The target is fatty acid binding protein 10b, liver basic, from lamprey (Petromyzontidae).

Target sequence: MAFNGKWKLISTDNYDEFMKICKFPDDVIAKGRDAVTETTIEQTGDKFVVKAVTNGKEVVNSFTLGQETSLTGTLGTSAKCIAVLEGGKLIYKVDKLTHTQEVKGDELIENVTAGNVTMIRKHKRVA

Starting minibinder sequence: GEEEEEREELEEEFRDLMEIYRELVVFFGAEFIFIFTYAFNRLAELLEEFAEYVSEEIIEEAEELRDEMLRGLEEAQ

Modelled complex:
């Protein structure tokens, strides 16, 4: 189960452009740049439990590949999502974002696209 | 006409942005928790500024999303 482990965010490429196309102002963008994020992924068969902790705040999402799930964030808002695994790439199918995760060695590579701008987040395995 | 088509495009852009924000919160809400409070308040201010150019329905949709997010933030505290 290649995704299993604890992952620490170590870099985010194209962060400023991604935040700008999402219409965040500069002071908001600056605050987000300093975030420290750790993610634990547990896959059992087709079921995933993903726990992300940033600055002491936790989001936990559980889903089954191929099944539509209403994922809920920290703020109580939800979005319908179908997650699929294609060629080792985990694809979160939602309405407006394109969001994928793929393990390459000890790195988890995460692509997030809004409009025509892609932010690339790289995480390092720490456990 | 042309003015109605331009209004529909603006309203679609606001709805797309609201959905992008909803999806970002679902996946990255812990990372952006206070950022989204600012963003949704700002979105509501922009919609009020353009009130003559967008429907009251889109303004109400944005305000409902903001209120939902702020309520969730209070509960997370």
């Amino acid at each position: 189960m290649a995704f299993n482990g604890k992952w620490k965010l170590i870099s985010t490429d194209n962060y400023d452009e991604f935040m700008k196309i999402c219409k965040f102002p500069d002071d908001v963008i600056a605050k987000g740049r300093d975030a420290v994020t750790e993610t634990t992924i547990e896959q059992t068969g087709d079921k995933f439990v993903v726990k992300a902790v940033t600055n002491g705040k936790e989001v936990v999402n559980s889903f089954t590949l191929g099944q539509e799930t209403s994922l809920t964030g920290t703020l109580g808002t939800s979005a319908k999502c179908i997650a699929v695994l294609e060629g080792g790439k985990l694809i979160y199918k939602v309405d407006k974002l394109t969001h994928t995760q793929e393990v390459k060695g000890d790195e988890l590579i995460e692509n997030v696209t809004a409009g025509n701008v892609t932010m690339i987040r790289k995480h390092k395995r720490v456990a | 006409g042309e003015e109605e088509e331009e209004r529909e495009e603006l309203e679609e852009e606001f709805r797309d942005l609201m959905e992008i924000y909803r999806e970002l919160v679902v996946f990255f809400g812990a990372e952006f928790i206070f950022i989204f409070t600012y963003a949704f308040n700002r979105l509501a201010e922009l919609l009020e500024e353009f009130a003559e150019y967008v429907s009251e329905e889109i303004i109400e949709e944005a305000e409902e999303l903001r209120d939902e997010m702020l309520r969730g933030l209070e509960e997370a505290q």

All structures and outcomes here are computed, not measured, with each effect judged at the predicted binding interface.

What happens to predicted affinity when L73M is introduced into the binder, where L73 rests against the target's L75? It holds steady, and the starting design remains the reference, the best design so far. Methionine only grazes L75, and the binder's F32 loses touch with the target's M19. The leucine contact seems to contribute little.

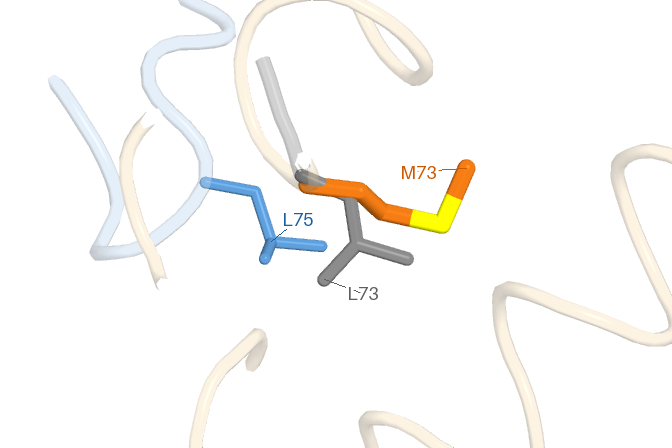
L73M beside the target's L75, with the old side chain in gray, the new one in orange and target residues in blue. In every panel, a dashed line is a polar contact in that particular model; only those that persist from model to model count as bonds in the text.

Is A76S, at an alanine that just brushes the target's K57 and T74, a predicted gain, loss or wash? A wash, so the reference stays. The backbone of S76 forms a hydrogen bond with K57, but such a bond may do little more than replace one with water.

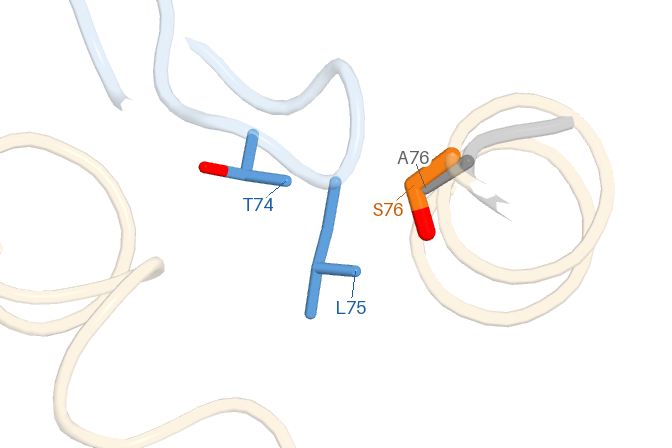
A76S with the target's T74 and L75.

The binder's R22 lies against the target's T77 and S78. Its E23 nestles along V94 through L97, hydrogen bonding to the backbone of D95, K96 and L97, while its E31 touches A35 and T54, hydrogen bonds to T37 and forms a salt bridge with R121. Does R22K/E23I/E31S make the binder less effective in the prediction? Yes, far less, and it is set aside. The binder cannot be placed reliably, so there are no new contacts to read. Removing two anchoring carboxylates is a plausible cause, though the trial cannot separate the mutations.

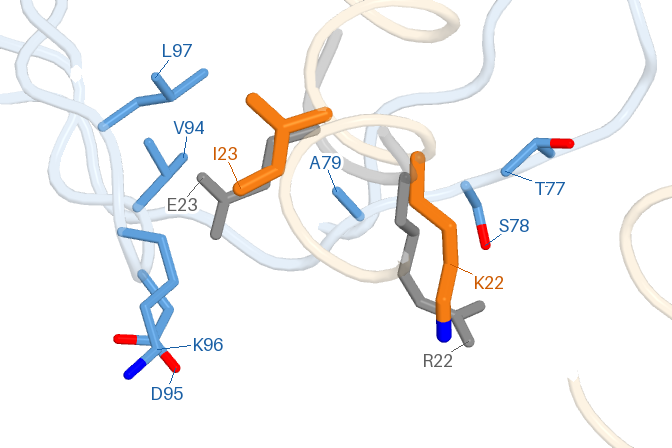
R22K and E23I with the target's T77 to A79 and V94 to L97.

Does L73K, which puts a charge where leucine meets the target's L75, leave predicted affinity intact? Yes, and the reference is unchanged. Lysine hardly reaches L75, and nearby contacts shuffle, with the binder's I35 gaining the target's G32 and F32 losing M19. Tolerance of both methionine and lysine suggests a position on the rim of the interface.

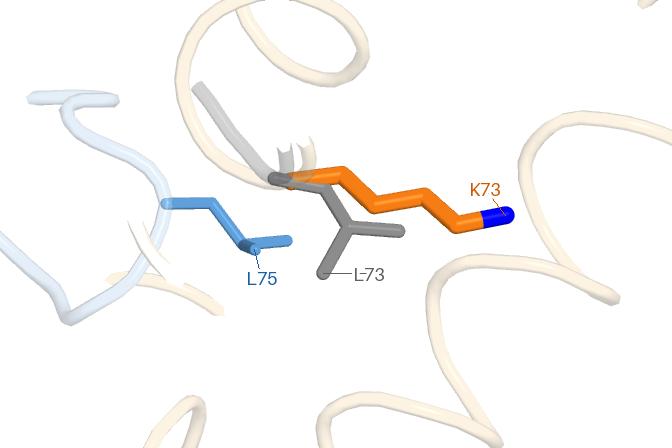
L73K with the target's L75.

How does predicted affinity respond to I20A, at an isoleucine lying against the target's K96? It falls, and I20 stays. Alanine scarcely reaches K96, and the binder's F28 also loses the target's E110. Much of a lysine side chain is hydrocarbon, and isoleucine probably covers that stretch in a way a methyl group cannot.

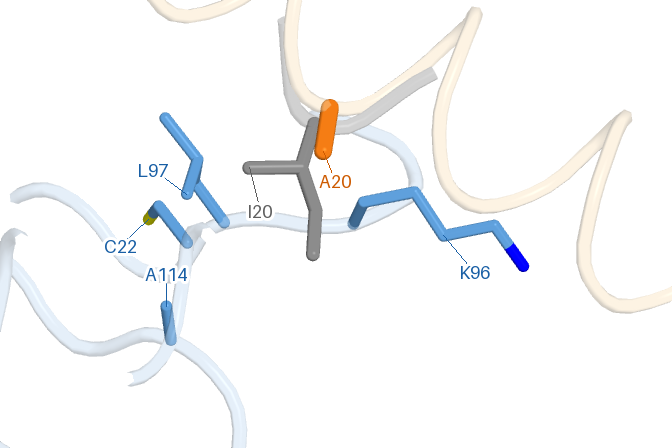
I20A with the target's C22, K96, L97 and A114.

The binder's M69, on its third helix, also leans on the target's L75. Is M69H a computed gain, loss or wash? A gain, and this design becomes the reference. Histidine keeps the L75 contact, while a hydrogen bond from the backbone of the binder's V26 to the target's N61 disappears. These contacts do not explain the improvement, although a rigid, partly polar ring may suit this loop better than flexible methionine.

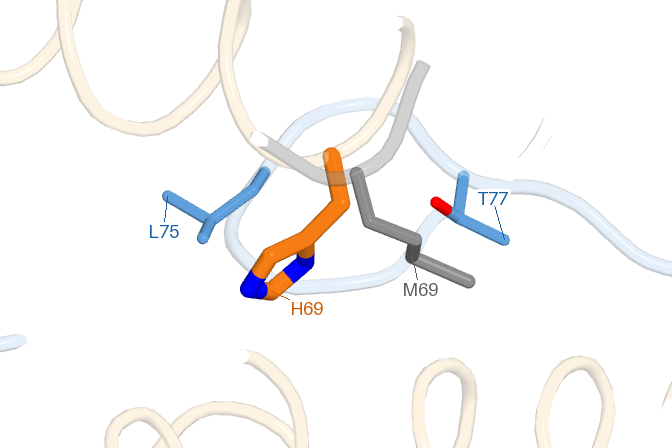
M69H with the target's L75 and T77.

Does F36L, which removes a ring resting on the target's F24, make the binder less effective in the prediction? No, more effective, and F36L joins M69H in the reference. Leucine makes only glancing contact with F24, but the binder's L24 now reaches that ring, and the bond between V26 and the target's N61 returns. Less bulk here may let the first helix settle more comfortably.

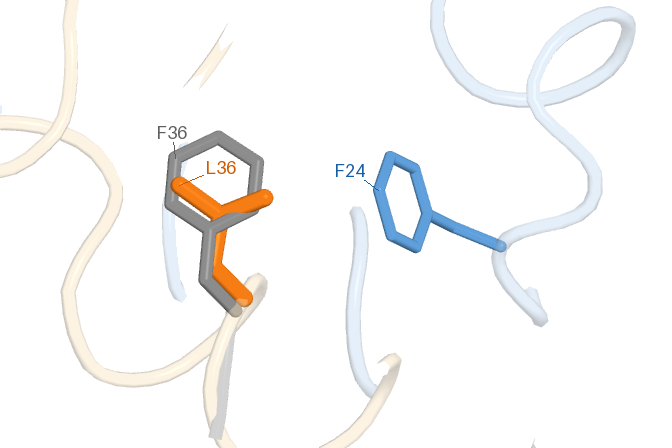
F36L with the target's F24.

Does predicted affinity survive E23I alone, at the glutamate that hydrogen bonds to the target's backbone from D95 to L97? No, it drops, and the reference keeps E23. Isoleucine touches V94 and L97 but makes none of those bonds. The loop's backbone NH groups probably need an acceptor, which a hydrocarbon side chain cannot supply.

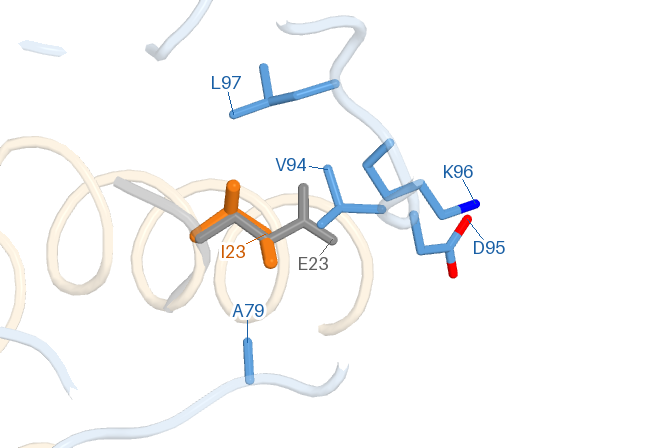
E23I with the target's A79 and V94 to L97.

The binder's E19 touches the target's K96 and the like-charged D95, its L24 meets F18, F24 and L97, and its F27 sits among L71, Y92, V94 and H99. What happens to predicted affinity with E19T/L24V/F27W? It falls sharply, and none of the mutations is kept. Threonine still touches D95 and K96, but valine retains only a faint contact with L97, and tryptophan trades V94 for C81. Shortening one core side chain while enlarging another probably spoils the fit, outweighing any relief of charge repulsion.

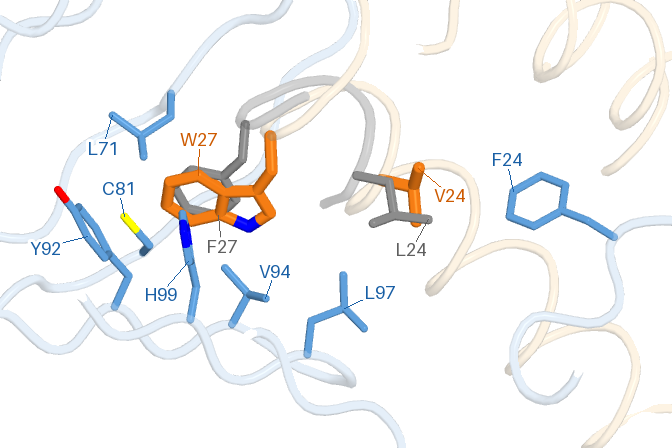
L24V and F27W with the target's F24, L71, C81, Y92, V94, L97 and H99.

Is E19I/F27Y/I33E a predicted gain, loss or wash, given that E19 lies by the target's D95 and K96, F27 fills the pocket lined by L71, and I33 touches K57 and L75? A large loss, so the reference stands. Isoleucine keeps the neighbors of position 19, and E33 even adds a salt bridge to K57, but tyrosine loses L71. A hydroxyl may be costly to bury in this largely nonpolar pocket, though either of the other mutations could share the blame.

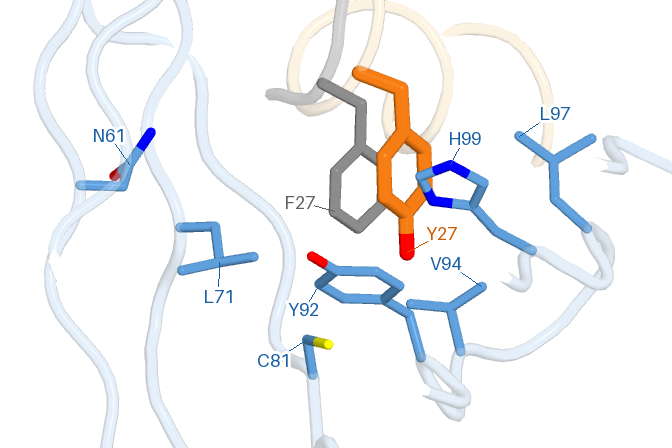
F27Y with the target's N61, L71, C81, Y92, V94, L97 and H99.

Does R22K alone, at the arginine stretched along the target's T77, S78 and A79, make the binder less effective in the prediction? No, it is about equally effective, and R22 stays. Lysine keeps the positive charge but touches only T77, so arginine's wider reach seems dispensable. This points toward E23I and possibly E31S as the source of the earlier failure of R22K/E23I/E31S.

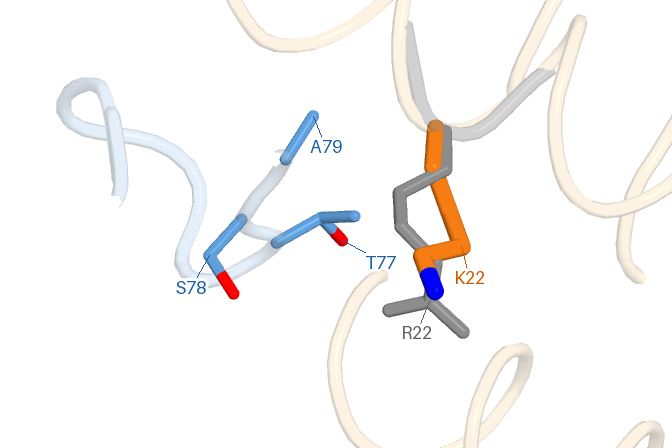
R22K with the target's T77, S78 and A79.

The binder's Y21 hydrogen bonds to the backbone of the target's C22 and rests on F24. Its V26 meets L71, S78 and A79, with a backbone bond to N61, and its F32 touches Y15 and M19. Does Y21F/V26T/F32A leave predicted affinity intact? No, it drops steeply, and the reference is retained. No dependable binding arrangement emerges. Deleting a bonding hydroxyl, placing a polar group beside L71 and removing an aromatic ring could each hurt, and their shares are unknown.

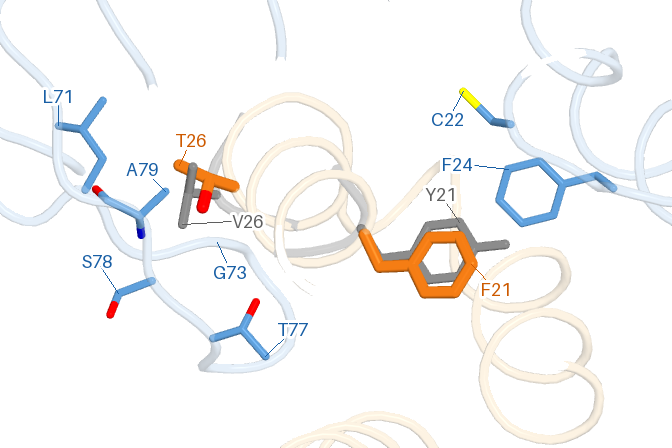
Y21F and V26T with the target's C22, F24, L71, G73 and T77 to A79.

What does R22D/I33Q/Y38F do to predicted affinity, when R22 runs along the target's T77 to A79, I33 touches K57 and L75, and Y38 covers P25 and V28? It lowers it greatly, and the design is dropped. Aspartate makes only faint contact with arginine's former partners, glutamine keeps those of isoleucine, and phenylalanine loses P25. Since lysine is tolerated at position 22, a short acidic residue there is a reasonable suspect, but it is not tested alone.

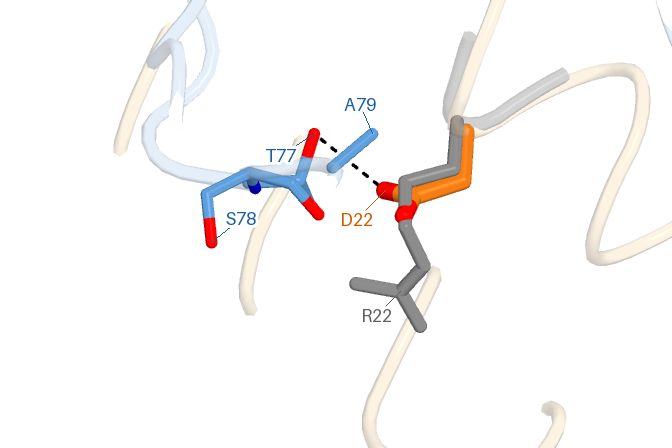
R22D with the target's T77, S78 and A79.

Is Y21I a computed gain, loss or wash, at the tyrosine that bonds to the backbone of the target's C22 and lies against F24? A large loss, so Y21 stays. Isoleucine touches C22 but gives up both the hydrogen bond and the F24 contact. Tyrosine probably matters because it offers an aromatic face and a hydroxyl together, which would also fit the failure of the design containing Y21F.

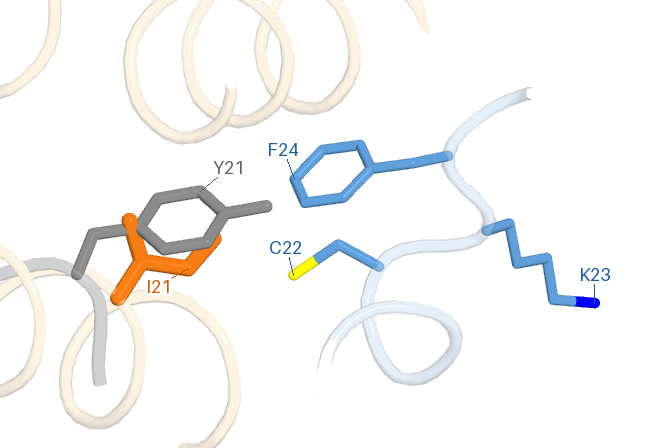
Y21I with the target's C22, K23 and F24.

Does Y38E, replacing the ring that covers the target's P25 and V28, make the binder less effective in the prediction? No, it does about as well, and the reference is unchanged. Glutamate keeps V28, while the binder's R42 takes over P25 and forms a salt bridge with the target's D27. That rearrangement may make up for the missing ring.

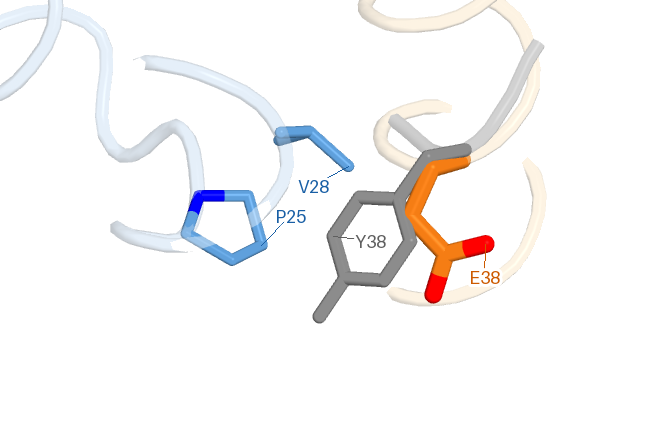
Y38E with the target's P25 and V28.

The binder's V25 touches the target's T77, its E31 meets A35 and bonds to T37 and R121, and its A76 has no lasting partner. Does V25D/E31D/A76L leave predicted affinity where it is? No, affinity increases, and all three mutations enter the reference. D25 hydrogen bonds to the target's backbone from T74 through T77 and to the T77 side chain. D31 preserves the T37 bond and the R121 salt bridge, and L76 reaches T74. A carboxylate cupped by the loop's backbone is the most appealing explanation, but no trial isolates it.

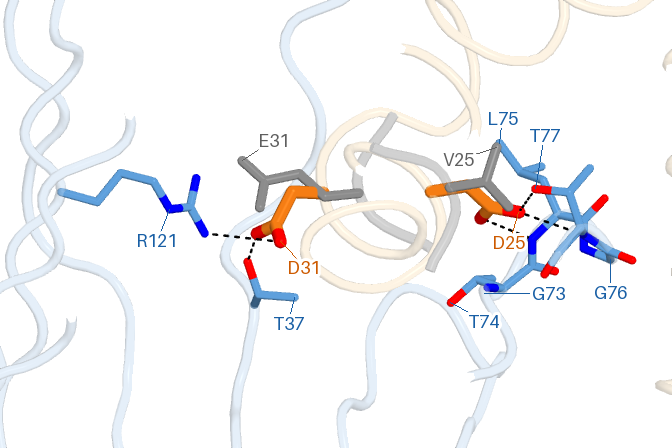
V25D and E31D with the target's T37, G73 to T77 and R121.

What happens to predicted affinity when I33V trims a side chain resting on the target's L75? It holds steady, and the reference keeps I33. Valine only skims L75, and the binder's H69 loses that contact too. As with the substitutions at position 73, close packing around this leucine appears to have some slack.

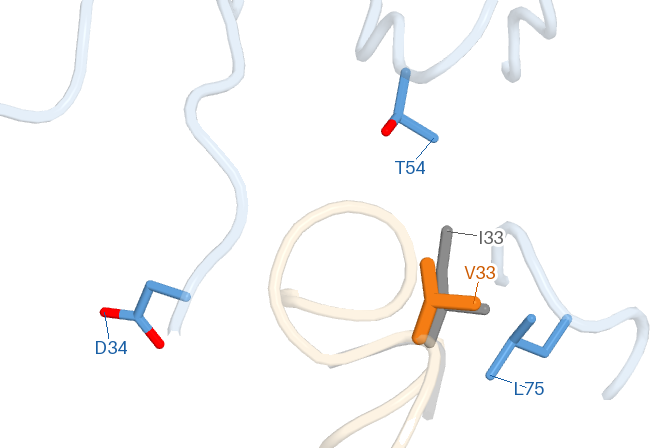
I33V with the target's D34, T54 and L75.

With D25 now in the reference, is E23I a predicted gain, loss or wash, at the glutamate still bonded to the target's backbone from D95 to L97? A loss, and E23 is retained. Isoleucine touches V94, D95 and L97 without hydrogen bonding, and the binder's L17 slips away from the target's C22 and K23. The new bonds at one loop apparently do not replace those at the other.

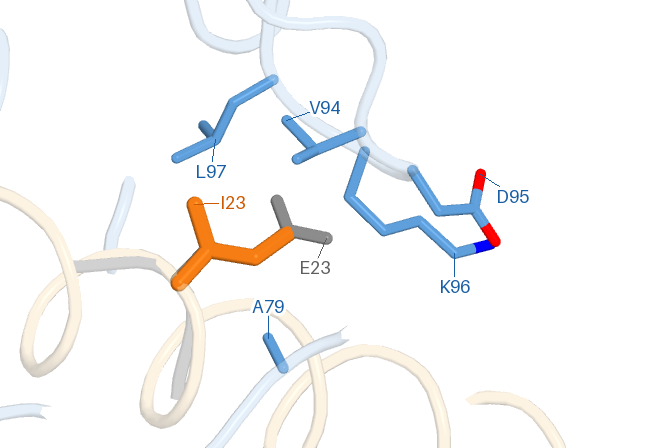
E23I in the D25-containing design, with the target's A79 and V94 to L97.

The best design overall carries V25D/E31D/F36L/M69H/A76L. It is predicted to bind far better than the starting design, and its interface is modelled with confidence.

Final sequence: GEEEEEREELEEEFRDLMEIYRELDVFFGADFIFILTYAFNRLAELLEEFAEYVSEEIIEEAEELRDEHLRGLEELQ

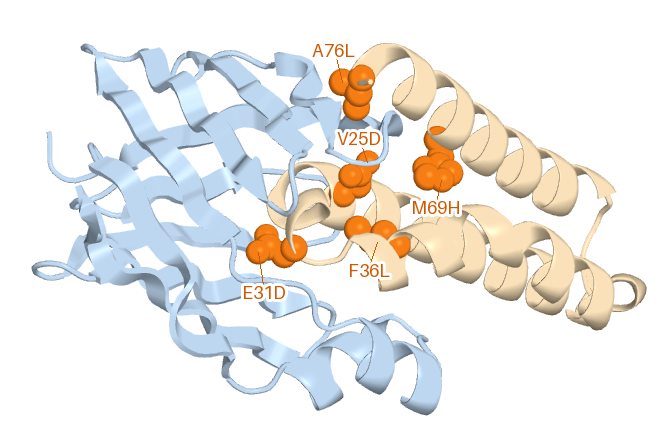
The final complex, with the target in pale blue, the binder in pale orange and the side chains that differ from the start as orange spheres.

What does this target want from a binder? The predictions favor a first helix that combines hydrophobic packing with well-placed polar groups. The firmest evidence comes from single mutations: the binder does best with glutamate at 23 for the target's D95 to L97 backbone, tyrosine at 21 for C22 and F24, and a sizable nonpolar residue at 20 against K96. The best design also has aspartate at 25 for the T74 to T77 loop and an acid at 31 for T37 and R121, with L24, V26, F27, F28 and F32 forming its hydrophobic core. Support for these rests on modelled contacts or combined mutations.

On the other helices, the predictions favor leucine over phenylalanine at 36 and histidine over methionine at 69, which in the final model also hydrogen bonds to the backbone of the target's L75. Positions 33, 38, 73 and 76 tolerate some change, and 22 accepts lysine. The predictions argue against replacing the binder's E23 or Y21 with an aliphatic residue, or shrinking I20 to alanine. More tentatively, they discourage a larger or more polar ring at 27, a shorter side chain at 24 or 32, and an acid at 22, each seen only in combinations that fare badly.